# Substitutions in a minibinder against a bacterial thiamine-binding protein domain

The starting design is a 79-residue minibinder that lays its first strand alongside a strand of its target, a bacterial thiamine-binding protein domain-containing protein.

Target: MKVIVDLCVVPIDVGVSVSKYVAECQKVLQDAGLEHQLHAYGTNIEGEWDDVFAAIKRCHERVHALGAPRITTTIKVGTRTDREQSMQDKIDSVTESRP

Starting design: GDEDDDDDDREYVFTIELYRRPVDPATLRPGSVLVESGGLSYVMRARSKTARAQAELRRMVRAFFPPEEIDRIVVVPPQ

Predicted complex (target, then binder):
């Protein structure tokens, strides 16, 4: 099953720079061959469910191995719409872009 | 509400708290899954309490942990 994920891994009590933890997670995702894109508050990932979550598990192992004493992670998971009809239904009811 | 439009809910939100020490299962909130593996404690939850979100949480847990890597697992019902 294809998923789109927004992954936010937050090492807690690390004190210094979080960029090395983020960079390590990017390497894990790249090594897994997953389509991913870093943004200001996390990483968007696209792929098969099992592949995506296995890679996220490895991210936790890498951040822990780098010495993070605690990690808090939020994962937003969306399944892709397999049909344009769903998008059309939501467009009709979205009350459009905005007031 | 507690059941807002989950019939085509395509978004799930999971949280994972990773600890380097055991977590007392008595402190777990409803809907939590605690896995002890490799000397670490993973406390995992779905934000939504719907049956679908709880099923997807378990699916994530299975993708995270091959059964042979689980030293202990505690599942707290969402209620």
């Amino acid at each position: 099953m294809k998923v789109i994920v927004d992954l936010c891994v937050v090492p807690i009590d690390v004190g210094v720079s979080v960029s090395k933890y983020v960079a390590e997670c990017q390497k894990v995702l790249q090594d897994a061959g997953l389509e991913h894109q870093l943004h200001a508050y996390g990483t968007n990932i696209e792929g098969e469910w099992d592949d995506v979550f296995a890679a996220i598990k490895r991210c936790h192992e890498r951040v822990h191995a780098l010495g993070a004493p605690r990690i808090t992670t939020t994962i937003k998971v969306g399944t892709r719409t397999d049909r344009e009809q769903s998008m059309q239904d939501k467009i009709d009811s979205v009350t459009e872009s905005r007031p | 509400g507690d059941e807002d439009d989950d019939d085509d809910d395509r978004e799930y939100v999971f949280t994972i708290e990773l600890y380097r020490r055991p977590v007392d299962p008595a402190t777990l909130r409803p809907g939590s899954v605690l896995v002890e593996s490799g000397g670490l404690s993973y406390v995992m939850r779905a934000r939504s309490k719907t049956a679908r979100a709880q099923a997807e949480l378990r699916r994530m847990v299975r993708a995270f942990f091959p059964p042979e890597e689980i030293d202990r697992i505690v599942v707290v019902p969402p209620q």

All structures and outcomes here are computed predictions, not experimental measurements.

Binder residues Arg10, Tyr12, Phe14, Ile16 and Leu18 form backbone hydrogen bonds with target Thr79, Val77, Ile75, Thr73 and Ile71, respectively. The binder's first helix rests against target Trp49, Phe53, Ile56 and Lys57. Each variant is compared with the reference, the best design so far.

## 1. Ile16→Val

With Ile16→Val, the reference is predicted to remain much the better binder. Ile16 pairs its backbone with target Thr73, whereas the variant cannot be placed reliably. Valine could form the same backbone bond, so its shorter side chain may leave this strand poorly supported.

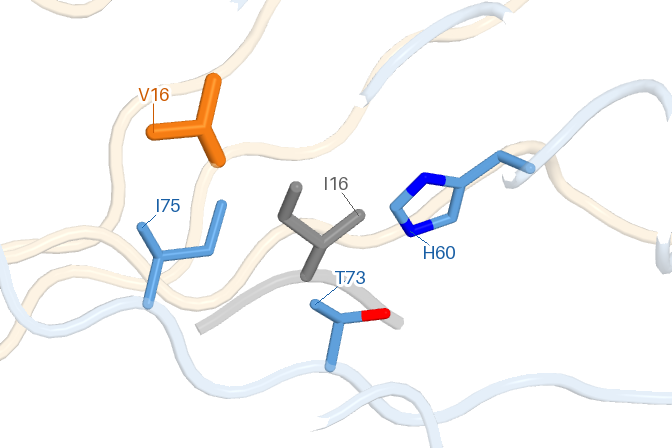
Ile16→Val laid onto the reference pose, with the old side chain gray, the new one orange, and target His60, Thr73 and Ile75 blue. These views use one predicted model apiece and draw its polar contacts as dashes; the text follows the consensus of the predictions, so the two can differ.

## 2. Met60→Val

The predicted effect of Met60→Val on affinity is detrimental. In the binder helix, Met60 contacts target Phe53, while valine touches both Phe53 and Trp49. The contacts do not explain the decline, though valine's β-branched side chain generally suits helices less well.

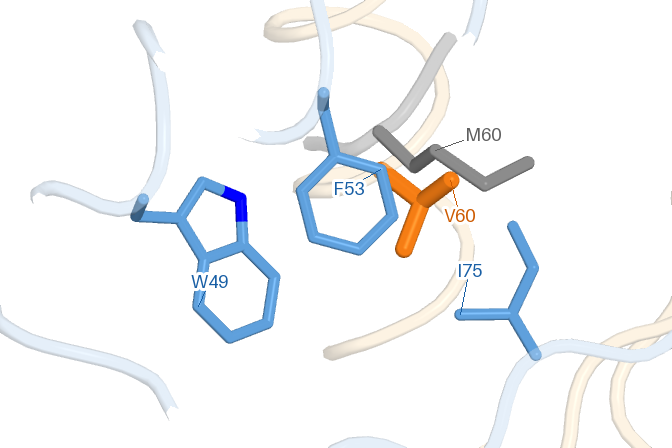
Met60→Val beside target Trp49, Phe53 and Ile75.

## 3. Arg20→Leu

Relative to the reference, Arg20→Leu is predicted to bind far worse. Arg20, in the loop after the pairing strand, lies against target His64 and Pro69. With leucine, no dependable binding arrangement emerges, suggesting that this loop prefers a polar residue.

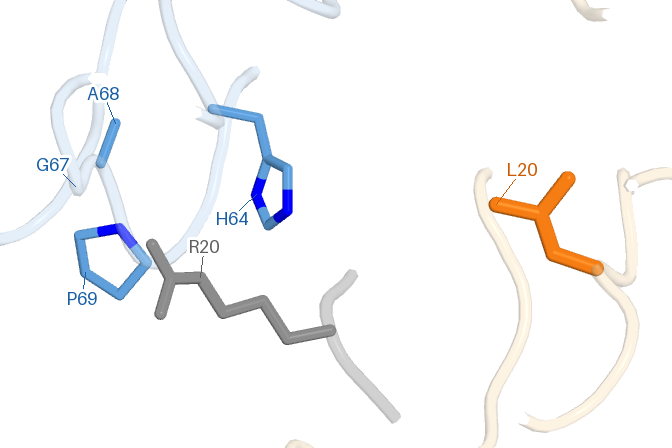
Arg20→Leu laid onto the reference pose, near target His64 and Pro69.

## 4. Phe64→His

In essence, Phe64→His sharply reduces predicted binding. Helix residue Phe64 nestles against target Phe53, Ile56 and Lys57, and its backbone hydrogen-bonds to Lys57. The variant's placement is uncertain, perhaps because polar histidine is a poor match for this largely nonpolar patch.

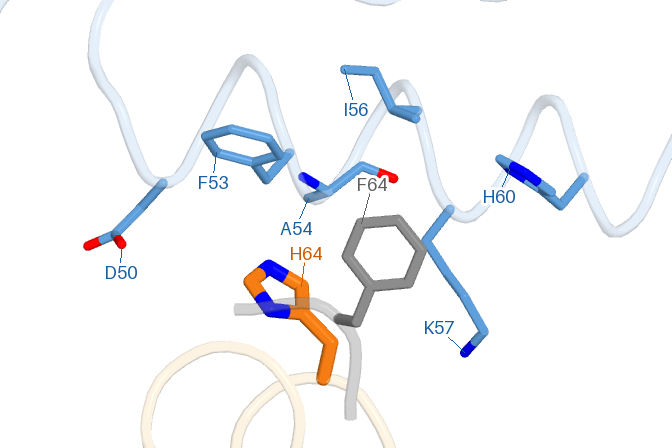
Phe64→His laid onto the reference pose, near target Phe53, Ile56 and Lys57.

## 5. Arg20→Thr + Phe64→Met

Incorporating Arg20→Thr + Phe64→Met is expected to boost affinity greatly. Thr20 retains the loop's contacts with target His64 and Pro69. Met64 still meets target Phe53 and Lys57, but gives up the Ile56 contact and the backbone bond to Lys57. Elsewhere, binder Arg59 gains a backbone hydrogen bond to target Trp49, and binder Ala63 reaches target Asp50.

Flexible, nonpolar methionine may let the helix settle better, although neither substitution can be credited alone. Both are carried into the new reference.

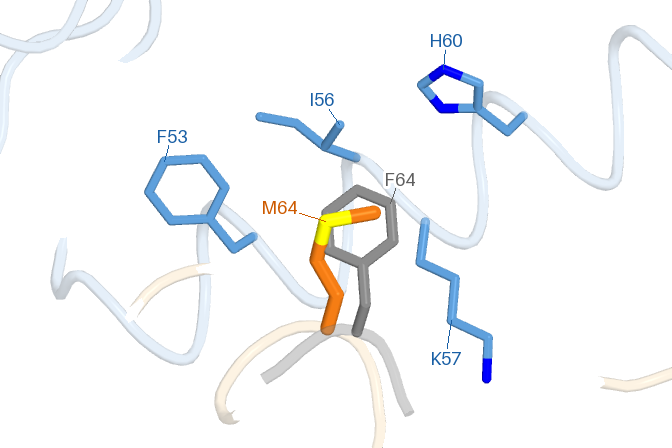
Phe64→Met beside target Phe53, Ile56, Lys57 and His60.

## 6. Val13→Thr

With Val13→Thr, the variant is predicted to outperform the reference, and the substitution is kept. Both side chains only graze target Thr74, Ile75 and Lys76, so the contacts offer no explanation. Threonine preserves the branching that favors strands, and its hydroxyl may better tolerate solvent exposure.

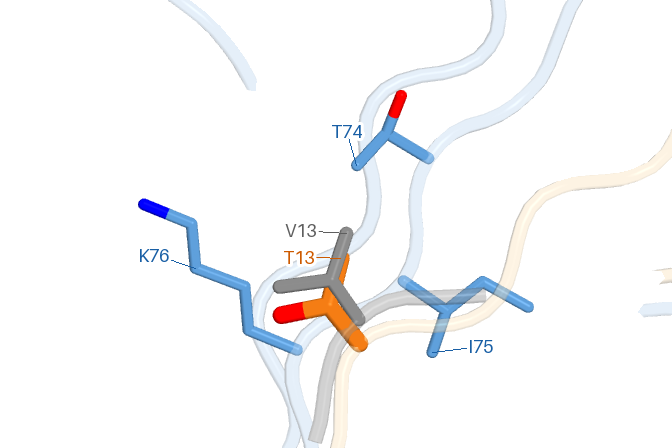
Val13→Thr beside target Thr74, Ile75 and Lys76.

## 7. Tyr42→Trp

The computed effect of Tyr42→Trp on affinity is beneficial. From the binder's third strand, tyrosine contacts target His60, whereas tryptophan spans Lys57, His60 and Glu61. Its larger ring system plausibly buries more of the target helix. This variant becomes the reference.

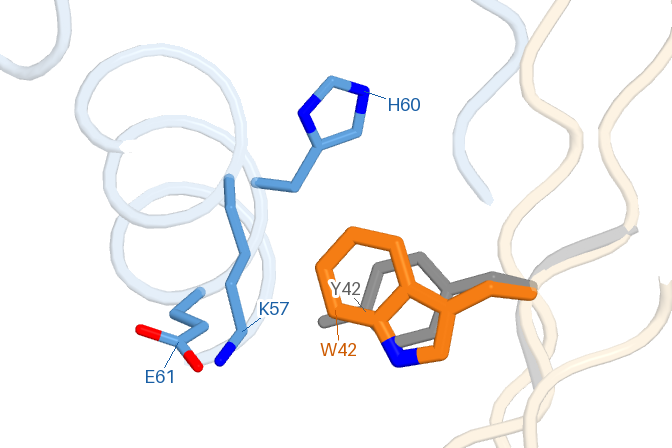
Tyr42→Trp beside target Lys57, His60 and Glu61.

## 8. Asp9→Arg

Relative to the reference, Asp9→Arg is predicted to bind about equally well. Loop residue Asp9 forms salt bridges with target Arg80 and Arg83, while arginine instead brings a positive charge near Arg80. Tolerance of this reversal suggests that the bridges contribute little overall. Asp9 stays.

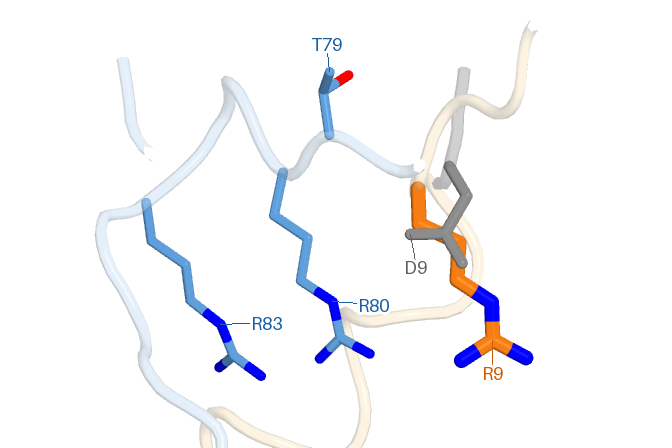
Asp9→Arg beside target Thr79, Arg80 and Arg83.

## 9. Glu17→Asp

Glu17→Asp essentially leaves predicted binding as it was. This strand residue keeps its hydrogen bond to target Thr72 when shortened, but no longer packs against it. That packing appears dispensable, and the reference retains Glu17.

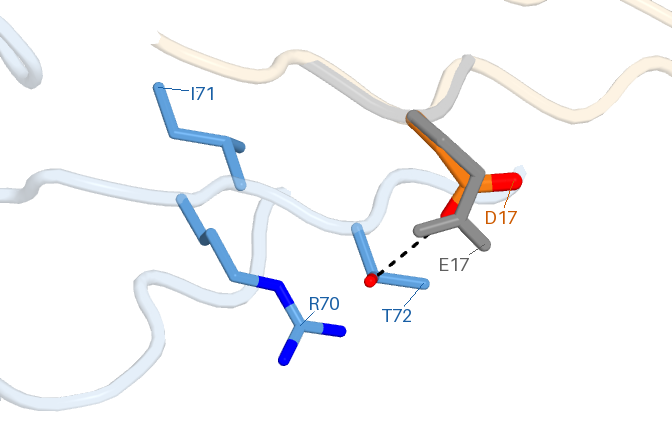
Glu17→Asp beside target Arg70, Ile71 and Thr72.

## 10. Thr20→Asn

Incorporating Thr20→Asn is not expected to alter affinity appreciably. Threonine touches target His64 and Pro69. Asparagine loses His64 but stays against Pro69 and adds a backbone hydrogen bond with it. These changes may offset each other, and Thr20 remains.

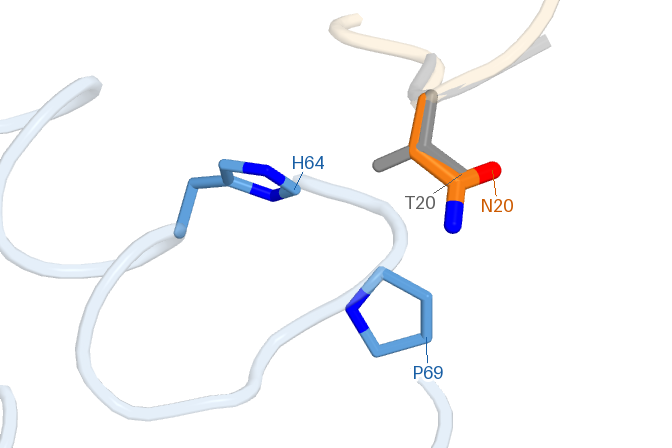
Thr20→Asn near target His64 and Pro69, with the reference laid onto the variant's pose.

## 11. Ala63→Tyr

If Ala63→Tyr is made, the reference is predicted to be by far the better binder. Ala63 sits against target Asp50, and the tyrosine variant has no credible docked position. A bulky ring probably cannot fit where the binder and target helices meet.

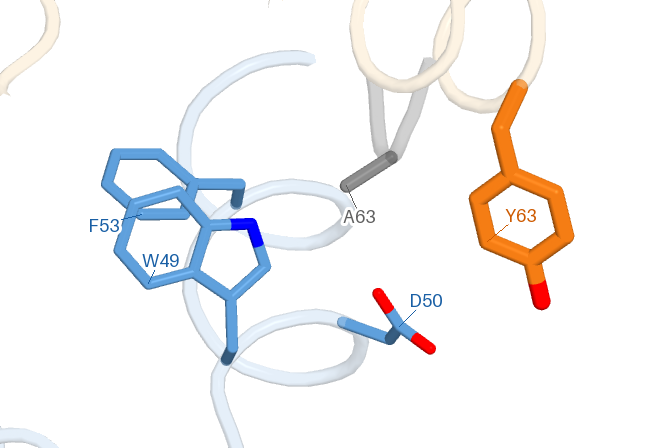
Ala63→Tyr laid onto the reference pose, near target Trp49, Asp50 and Phe53.

## 12. Tyr19→Gln

No clear effect on affinity is expected from Tyr19→Gln. At the end of the pairing strand, tyrosine leans on target Arg70, while glutamine merely brushes Pro69 and Arg70. The ring's contact therefore seems to add little. The reference is unchanged.

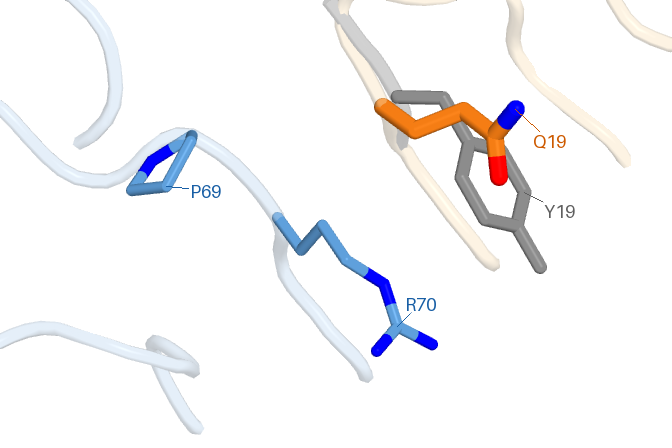
Tyr19→Gln beside target Pro69 and Arg70.

## 13. Phe14→Trp + Ile16→Phe

Relative to the reference, Phe14→Trp + Ile16→Phe is predicted to bind far worse. Both strand positions keep their backbone bonds and earlier packing partners. Trp14 additionally reaches target Trp49 and Phe53, and Phe16 packs against Thr73 as well as His60 and Ile75. Despite the added contacts, the larger rings may crowd the interface, though their separate effects are unresolved. Neither is kept.

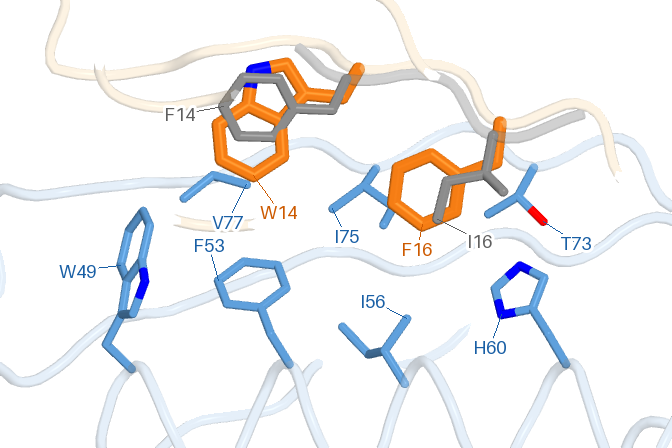
Phe14→Trp + Ile16→Phe among target Trp49, Phe53, His60, Thr73, Ile75 and Val77.

## 14. Asp9→Asn

In effect, Asp9→Asn leaves modelled binding unchanged. Neutral asparagine gives up the salt bridges to target Arg80 and Arg83 and makes no persistent contact. As with arginine here, the result suggests that this loop's charge matters little. Asp9 is again retained.

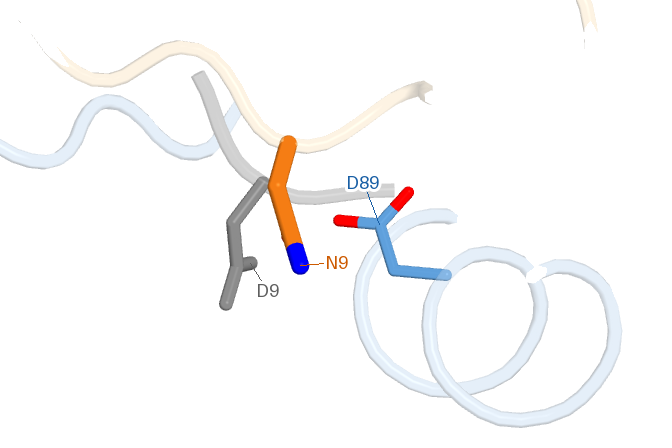
Asp9→Asn and target Asp89, with the reference laid onto the variant's pose.

## 15. Phe14→Ile + Leu40→Tyr

Incorporating Phe14→Ile + Leu40→Tyr is expected to reduce affinity greatly. Ile14 keeps the backbone bond to target Ile75 but loses phenylalanine's contact with Val77. On the third strand, Tyr40 preserves the packing against target His64 and adds a hydrogen bond to it.

Elsewhere, binder Arg10 loses its backbone bond with target Thr79, and binder Glu17 loses its hydrogen bond and packing with target Thr72. The strand pairing may loosen, but neither substitution can be blamed alone. Both are dropped.

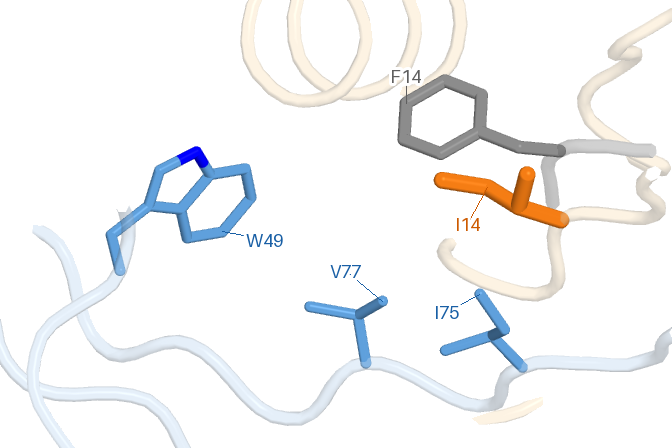
Phe14→Ile beside target Trp49, Ile75 and Val77.

## 16. Met60→Tyr + Ala63→Arg

With Met60→Tyr + Ala63→Arg, the reference is predicted to remain a much better binder. Tyr60 contacts target Trp49 in place of Phe53. Arg63 also meets Trp49 and replaces alanine's packing against target Asp50 with a salt bridge. Binder Phe14 gains contact with target Phe53, while binder Glu17 loses its hydrogen bond to target Thr72. The combined bulk may displace the helix and outweigh the new salt bridge, so the pair is not carried forward.

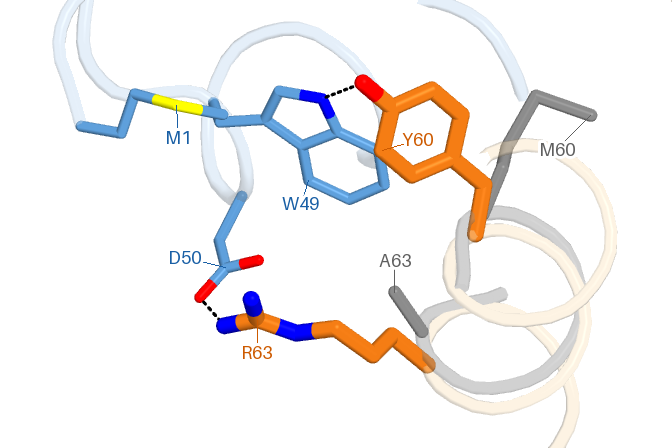
Met60→Tyr + Ala63→Arg near target Met1, Trp49 and Asp50, with the reference laid onto the variant's pose.

## The resulting design and the target's preferences

The best design overall carries Val13→Thr + Arg20→Thr + Tyr42→Trp + Phe64→Met. It is predicted to bind far better than the starting design, and its interface is modelled with confidence.

Final design: GDEDDDDDDREYTFTIELYTRPVDPATLRPGSVLVESGGLSWVMRARSKTARAQAELRRMVRAMFPPEEIDRIVVVPPQ

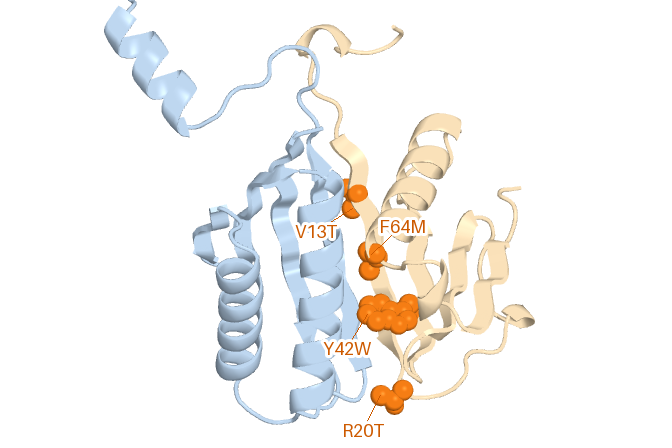
The final complex, with the target pale blue, the binder pale orange and the substituted side chains as orange spheres.

The predictions favor a binder whose residues 10 to 18 pair through their backbone with target Ile71 to Thr79, supported by nonpolar Phe14, Ile16 and Leu18, with threonine at position 13. Against the target helix, they favor a broad aromatic at binder position 42, methionine at 60 and 64 beside target Phe53, and a small residue at 63. Binder position 20 suits a small polar side chain, although Thr20 and Met64 show their benefit only as a jointly tested pair. Binder positions 9, 17 and 19 tolerate the substitutions tried.

On the binder, the predictions disfavor valine at 16 or 60, leucine at 20, histidine at 64 and tyrosine at 63. They also disfavor the paired substitutions that replace Phe14 or enlarge positions 60 and 63. Close nonpolar fit appears to matter more to this target than added contacts or salt bridges.